Fitting a minibinder to the loops of RidA

A site built mostly from loops, rich in proline and glycine, poses a chemical problem: it has few large side chains to grip. A binder must find its hold among small rings, exposed backbone and scattered polar groups. Here that site belongs to the enamine deaminase RidA from unclassified Betaproteobacteria, and the binder is a 69-residue miniprotein.

Target sequence: MAKEFHNPEPFRSENRPYAMAVKAGKLVFLAGQLGVEFIDGRRTVVAPGNAERQIEKIFINMRSVLEGVGAGLADICWLQIFVTNIDDRLGMDAVRRRFFGETELPAATMVEVSRLALPGTVVEVNAIAVIEDR

Starting binder sequence: SQAEILGLSEDEYFEQVKEVVRNQVASKGEKFKNMSLEEKREWIRELLIRQPLAPNEEFLQRTIDEVLA

Predicted structure:
């Protein structure tokens, strides 16, 4: 089974030691997403310290990466959500409902961690998606 | 440094750290408003230390003072 490594725009310019997505058969493994946007080839932290705005940006970024492999957010079966302050959960839950709806929701875990890799980020999400062959 | 990782000047980084703290205080809501001044200062200190955001004690105290001013 071949693995396909994907680095769609705008993430191509990053010199980071991982792919944004790896497709192996029906499974797509997403790199962890942070609340960032790319300005002039740099990751710029969106709304530093604001979990609601950051997770919103994360889901927008995840959707962009998934589109690069012919998938969408509806194909996500599993989320892992890392936060630096678990008290941000309720505000983020509202954003999650807006992006994933009320039914056929992905499995999920949310845990608090001491820090994330990029200062000013307070939430990171990784995911696994399932794409059916046609 | 943290400023270098983000591509920020030291002044820009200081402003971003204050924004992080202000947003986290807002997220804490009424629980933070009901703290004593000493409790507020300690809560912000722990936030800054846990994810080391402050490169030294002077930066840390300056951040606390300006956010609570």
């Amino acid at each position: 089974m071949a693995k396909e490594f994907h680095n769609p725009e705008p993430f191509r310019s990053e010199n980071r030691p991982y792919a944004m997505a790896v497709k192996a058969g029906k499974l797509v493994f997403l790199a962890g997403q942070l609340g960032v946007e790319f300005i002039d080839g740099r990751r710029t932290v969106v709304a530093p310290g604001n979990a609601e705005r950051q997770i919103e940006k994360i889901f927008i970024n995840m959707r962009s990466v998934l589109e690069g492999v012919g998938a969408g957010l509806a194909d996500i079966c599993w989320l892992q959500i890392f936060v630096t302050n678990i008290d941000d959960r309720l505000g983020m839950d509202a954003v999650r409902r807006r992006f994933f709806g009320e039914t056929e929701l992905p499995a999920a875990t949310m845990v608090e961690v001491s820090r994330l890799a990029l200062p000013g980020t307070v939430v990171e999400v990784n995911a696994i998606a399932v794409i059916e062959d046609r | 440094s943290q400023a270098e990782i983000l591509g920020l000047s030291e002044d820009e980084y200081f402003e971003q750290v204050k924004e992080v703290v202000r947003n986290q205080v807002a997220s804490k809501g009424e629980k933070f408003k009901n703290m004593s001044l000493e409790e507020k200062r300690e809560w912000i200190r722990e936030l800054l230390i846990r994810q080391p955001l402050a490169p030294n004690e002077e930066f840390l105290q300056r951040t606390i003072d300006e956010v609570l001013a």

All structures and effects on binding are computed estimates, untested by experiment.

At the start, the binder's second helix runs along the target's Pro48–Asn50 loop and reaches the target's Asn85, Asp87 and Asp88. Its first helix touches the target's Leu118 and Pro119, while binder residues 50 to 52 meet the target's Thr84 and Arg115. Each design makes one replacement in the running best, initially the starting binder.

1. What consequence is E19Y predicted to have for binding? Prediction: Binding becomes much weaker. The binder's Glu19, in the second helix, rests against the target's Pro48. An aromatic ring can stack on proline, but with tyrosine here the complex cannot be modelled reliably. Added bulk or lost charge could be responsible.

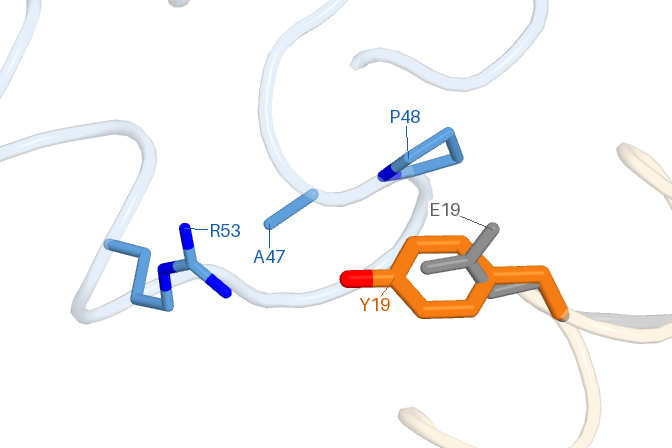
E19Y overlaid on the earlier pose near target Ala47, Pro48 and Arg53, with the old side chain gray, the new one orange and target residues blue. These views use one predicted model apiece and draw its polar contacts as dashes; the text counts only contacts that most of the models share.

2. Is Q24Y predicted to improve on the running best? Prediction: No, it is a large step backward. The binder's Gln24, further along that helix, hydrogen-bonds to the target's Gly49 backbone, Asn85 and Asp88. The tyrosine variant has no dependable placement, perhaps because a rigid ring cannot reach these polar partners as a flexible chain does.

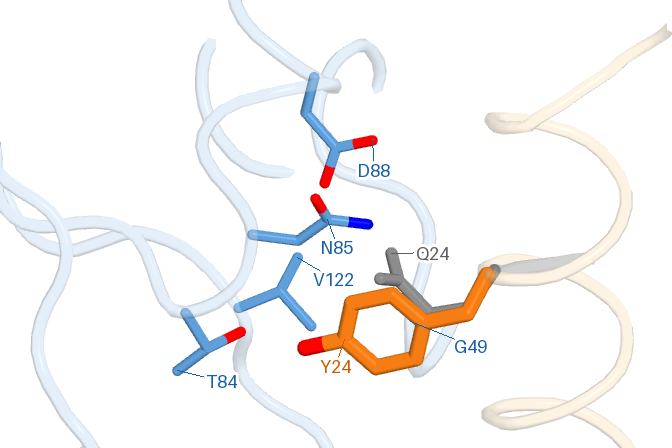
Q24Y overlaid on the earlier pose, with target Gly49, Thr84, Asn85, Asp88 and Val122.

3. Does Q16R give better predicted affinity than the running best? Prediction: No, far poorer affinity. The binder's Gln16, also in the second helix, touches the target's Pro48 and hydrogen-bonds to its Pro119 backbone. Arginine leaves the binding arrangement uncertain. A long, charged side chain may be ill suited to a space between prolines.

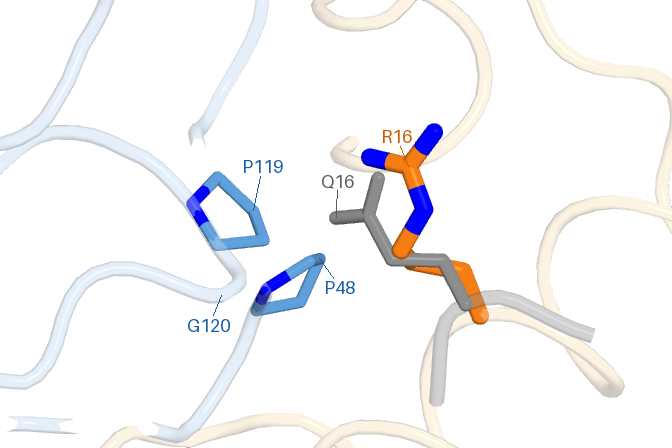
Q16R with target Pro48, Pro119 and Gly120.

4. How is S27H expected to affect binding? Prediction: Binding becomes weaker. The binder's Ser27, late in the second helix, hydrogen-bonds to the target's Asp88. Histidine can also donate a hydrogen bond, but from a larger group with a different reach. That mismatch is only a possibility, since the variant yields no trustworthy complex.

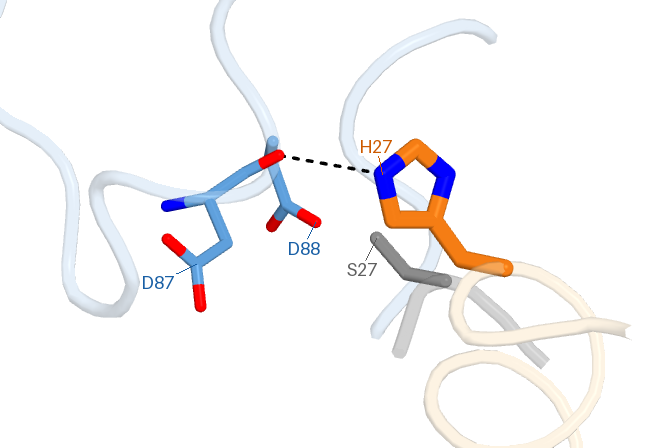
S27H with target Asp87 and Asp88.

5. Should N23T be expected to improve on the running best? Prediction: No, it falls far behind. The binder's Asn23, in the second helix, hydrogen-bonds to the target's Pro48 backbone and lies against its Gly49 and Asn50. With threonine, the binder's position is unresolved. This shorter, branched residue probably cannot reproduce the amide's bond and sits less comfortably in a helix.

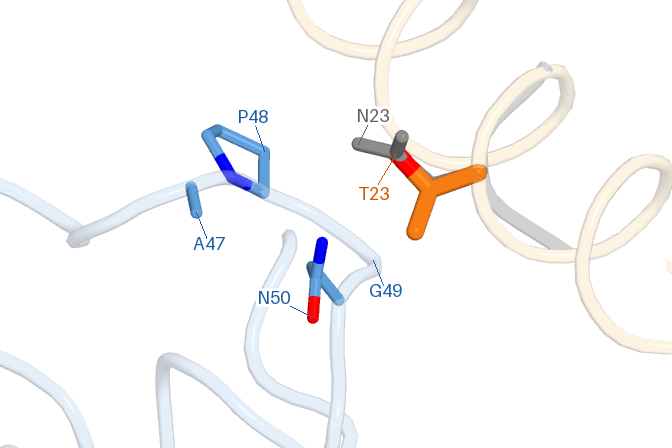
N23T overlaid on the earlier pose, with target Ala47, Pro48, Gly49 and Asn50.

6. Does E19R raise the predicted affinity above that of the running best? Prediction: No, affinity is poorer. The replacement reverses the binder's charge beside the target's Pro48, and no reliable complex emerges. Both tyrosine and arginine remove a carboxylate and add size, but glutamate's contact with proline does not explain why it is preferred.

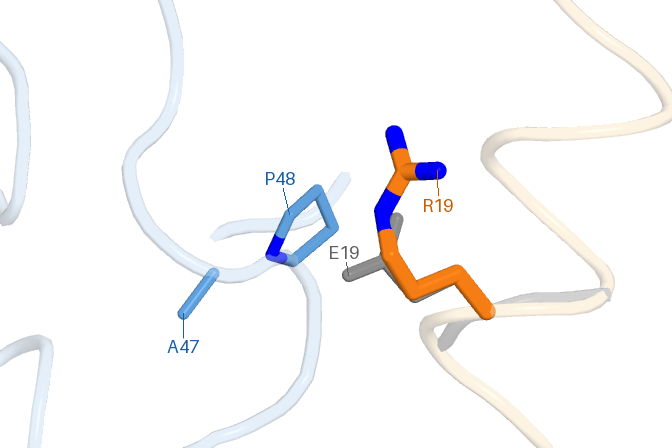
E19R overlaid on the earlier pose, with target Ala47 and Pro48.

7. What does Q16Y do to predicted binding? Prediction: Binding becomes stronger. Like glutamine, the binder's Tyr16 touches the target's Pro48 and hydrogen-bonds to its Pro119 backbone, but it also lies against Pro119 and Gly120. Elsewhere, the binder's Arg50 gains contact with the target's Ser114. A flat ring with a hydroxyl tip seems to suit both the prolines and the exposed backbone. Q16Y is carried forward.

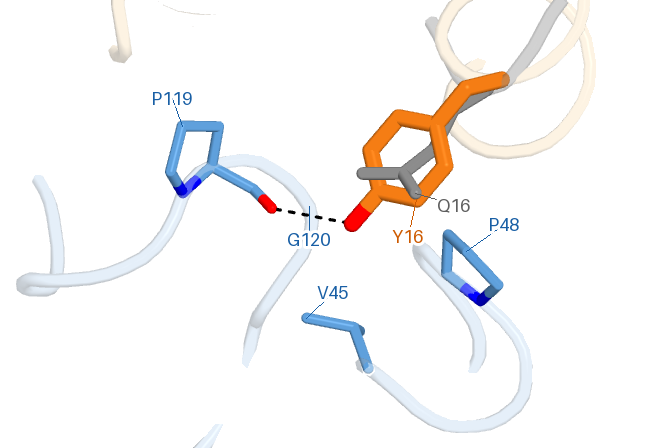
Q16Y with target Val45, Pro48, Pro119 and Gly120.

8. Is Y16W a predicted improvement on the running best? Prediction: No, it is a major setback. Tryptophan offers more aromatic surface, yet the variant cannot be placed with confidence. Its fused rings may be too wide for the space between the target's Pro48 and Pro119, and its hydrogen-bond donor sits differently from tyrosine's.

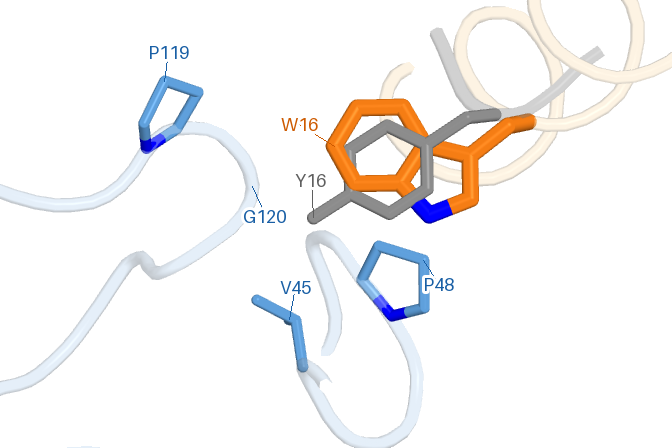
Y16W with target Val45, Pro48, Pro119 and Gly120.

9. Does V20F give better computed affinity than the running best? Prediction: Yes, far better affinity. The binder's Val20, a helical turn from Tyr16, touches the target's Pro48 and Gly49. Phenylalanine keeps these contacts and extends to Gly120 and Val122, plausibly filling nonpolar space that valine leaves empty. The binder's Gln51 also gains a hydrogen bond to the target's Ser114 backbone, while the binder's Arg50 eases away from that residue. V20F joins Q16Y in the running best.

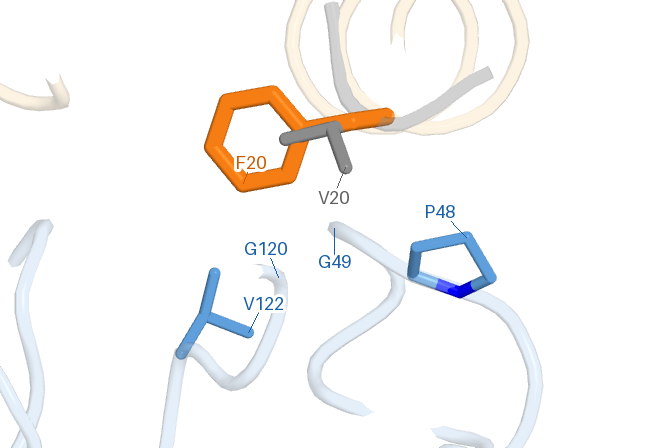
V20F with target Pro48, Gly49, Gly120 and Val122.

10. What effect is R50K expected to have on binding? Prediction: Essentially none. The binder's Arg50, in the fourth helix, now only grazes the target's Ser114 and Arg115, and lysine does the same. Exchanging positive side chains at so loose a contact apparently matters little. The running best keeps arginine.

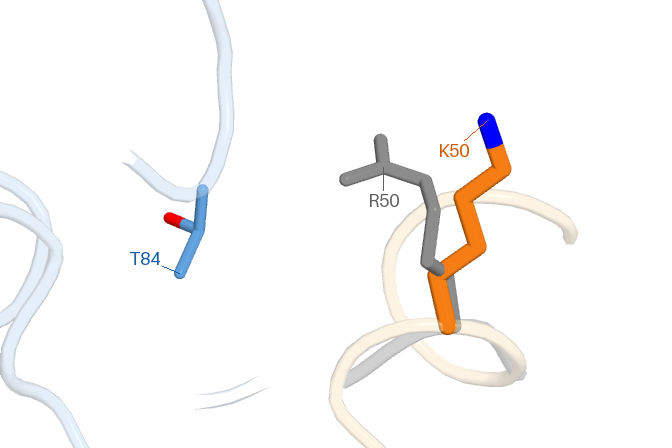
R50K with target Thr84.

11. Is N23Q predicted to be a step forward from the running best? Prediction: No, a long step backward. The binder's Gln23 lies along the target's Pro48, Gly49 and Asn50, but hydrogen-bonds to Asn50 instead of the Pro48 backbone. The extra methylene apparently carries the amide past its original partner, and the new bond does not seem to compensate.

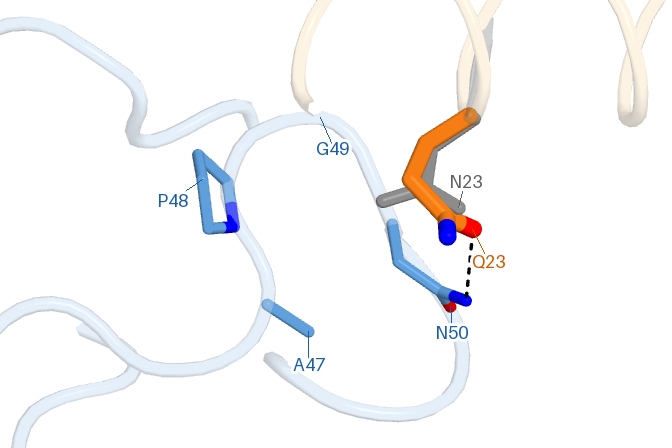
N23Q with target Ala47, Pro48, Gly49 and Asn50.

12. Is affinity predicted to be better with F20W than in the running best? Prediction: No, it is much poorer. Tryptophan hydrogen-bonds to the target's Gly120 backbone but misses Val122. The binder's Ile5 and Leu53 gain contacts with the target's Pro119 and Gly120, respectively. However, the binder's Tyr16 no longer rests on Pro119, and its Gln24 loses the bonds to the target's Asn85 and Asp88. The larger ring seems to displace its neighbours.

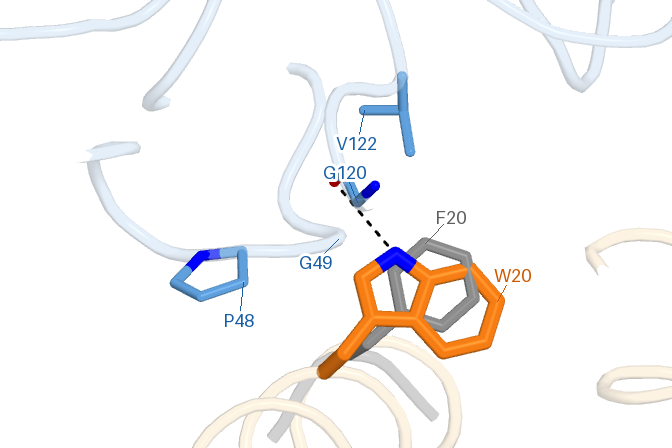
F20W with target Pro48, Gly49, Gly120 and Val122.

13. What consequence does F20H have for modelled binding? Prediction: Binding becomes far weaker. Histidine hydrogen-bonds to the target's Gly49 backbone but also misses Val122, and the binder's Tyr16 loses a contact it has by now with the target's Val45. The binder's Gln51 switches its hydrogen bond from the target's Ser114 to Thr84, and the binder's Arg50 gains a salt bridge to the target's Glu112. These polar gains apparently cannot make up for a well-fitted nonpolar ring.

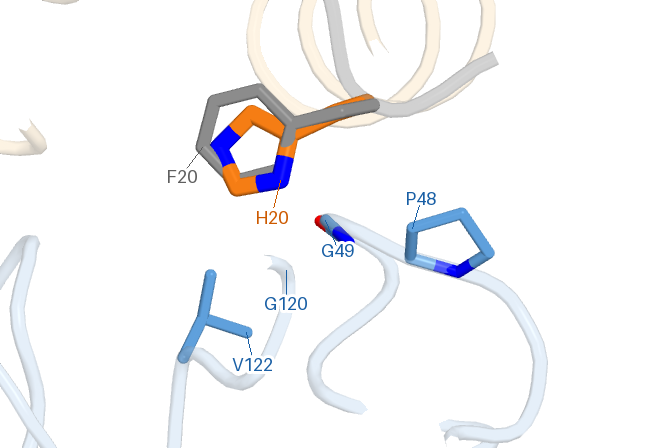
F20H with target Pro48, Gly49, Gly120 and Val122.

14. Is Y16M expected to outdo the running best? Prediction: No, it is a step backward. Methionine touches the target's Pro48 and Gly120 but gives up Val45 and Pro119, including the backbone hydrogen bond. The binder's Gln51 loses its hold on the target's Thr84 and Ser114, although the binder's Arg50 pairs with the target's Glu112. A flexible nonpolar chain seems to do only part of tyrosine's job.

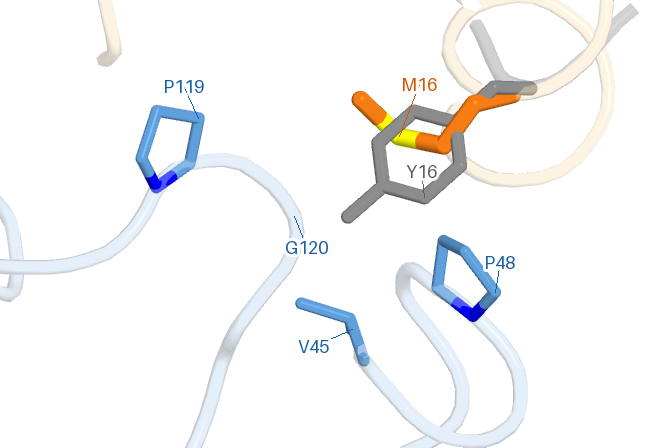
Y16M with target Val45, Pro48, Pro119 and Gly120.

15. Does K28N offer better predicted affinity than the running best? Prediction: No, poorer affinity. The binder's Lys28, late in the second helix, forms a salt bridge with the target's Asp87. Asparagine, shorter and neutral, merely brushes the target's Asn85 and Asp87, and the binder's Ser27 loses its bond to the target's Asp88. This acidic patch probably favors a long, positive partner.

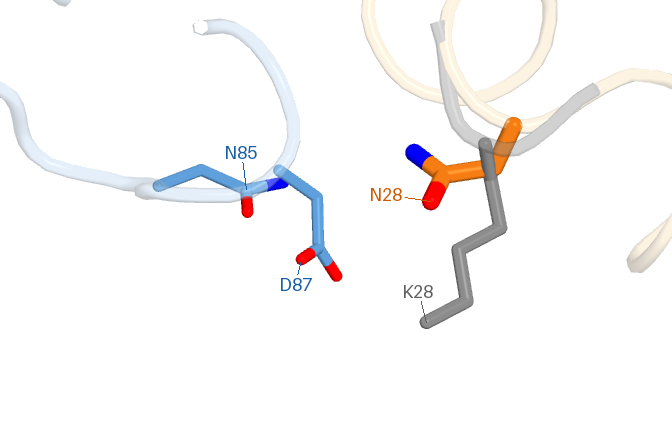
K28N with target Asn85 and Asp87.

16. What is N23T predicted to do now that the binder carries Tyr16 and Phe20? Prediction: Binding again becomes much weaker. This time the contacts can be read: threonine still touches the target's Gly49 and Asn50 but lacks the hydrogen bond to its Pro48 backbone. Glutamine loses the same bond, which suggests that asparagine's exact reach matters.

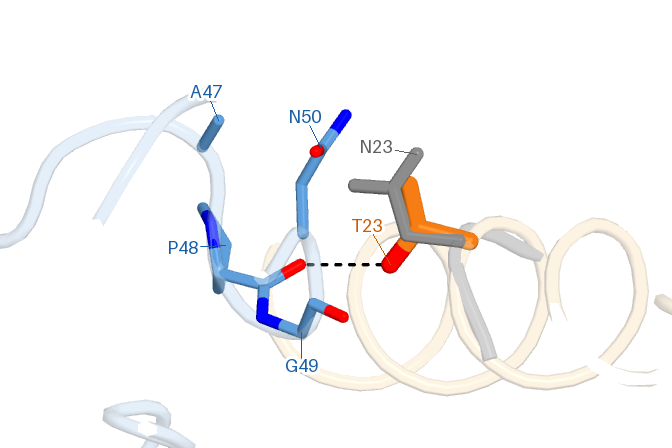
N23T with target Ala47, Pro48, Gly49 and Asn50.

17. Would Y16A be a predicted improvement on the running best? Prediction: No, it is far worse. Alanine scarcely reaches the target's Pro48 and loses tyrosine's other contacts. The binder's Gln51 also parts from the target's Thr84 and Ser114, and its Leu53 from the target's Pro119. The ring may therefore help seat the binder's later loop as well.

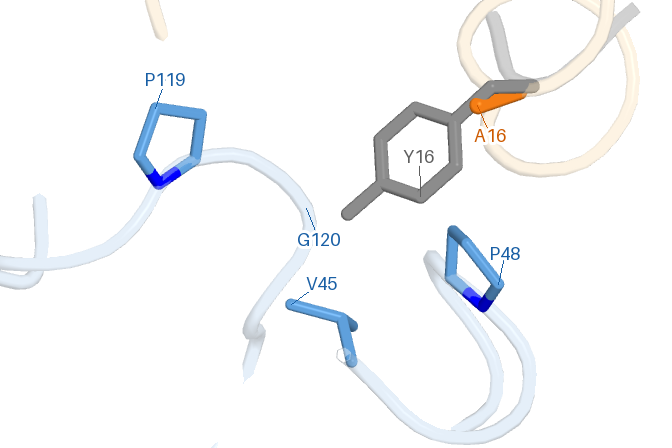
Y16A with target Val45, Pro48, Pro119 and Gly120.

18. Does Q24R give better modelled affinity than the running best? Prediction: Yes, better affinity. The binder's Arg24 keeps the hydrogen bond to the target's Gly49 backbone, lies against that glycine and forms a salt bridge with the target's Asp88. The bond to the target's Asn85 disappears, as does the one from the binder's Ser27 to Asp88. Pairing charges while retaining the backbone bond appears to outweigh those losses. Q24R is kept.

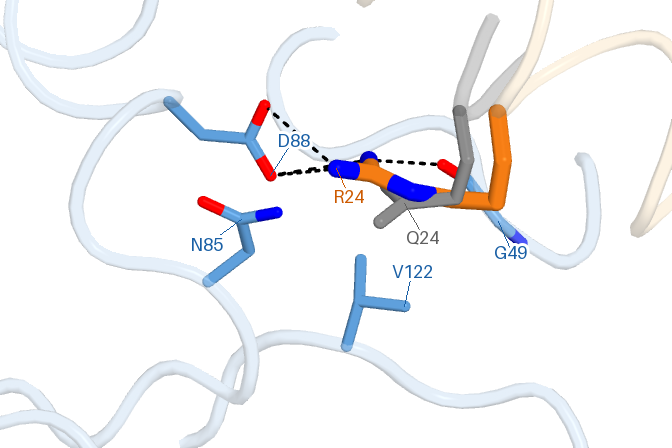
Q24R with target Gly49, Asn85, Asp88 and Val122.

The best design overall combines Q16Y, V20F and Q24R. It has a confidently modelled interface and is predicted to bind far better than the starting binder.

Final binder sequence: SQAEILGLSEDEYFEYVKEFVRNRVASKGEKFKNMSLEEKREWIRELLIRQPLAPNEEFLQRTIDEVLA

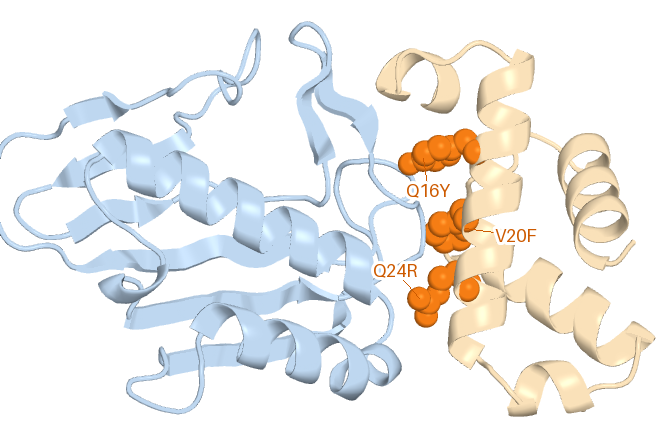
The final complex, with the target pale blue, the binder pale orange and side chains that differ from the start shown as orange spheres.

The predictions favor an interface carried by binder positions 16, 20, 23 and 24, on one face of the second helix. Position 16 suits tyrosine, whose ring meets the target's prolines while it hydrogen-bonds to the Pro119 backbone. Position 20 suits phenylalanine, a nonpolar ring against the target's Pro48, Gly49 and Gly120. Position 23 calls for asparagine's short amide at the target's Pro48 backbone, and position 24 for a flexible, positive donor that links the target's Gly49 to Asp88.

Around this core, the binder's Gln2, Leu6 and Leu53 touch the target's Pro119, while its Gln51 and Pro52 meet the target's Thr84, Ser114 and Arg115. The predictions also favor keeping the binder's Glu19, Ser27 and Lys28, although the latter two have no clear contact in the final model. Binder position 50 accepts arginine or lysine.

They disfavor tryptophan at binder positions 16 and 20, arginine or ringless nonpolar residues at 16, histidine at 20, a change of reach at 23 and tyrosine at 24. On this surface, a new hydrogen bond is unlikely to help if it comes at the cost of a close fit.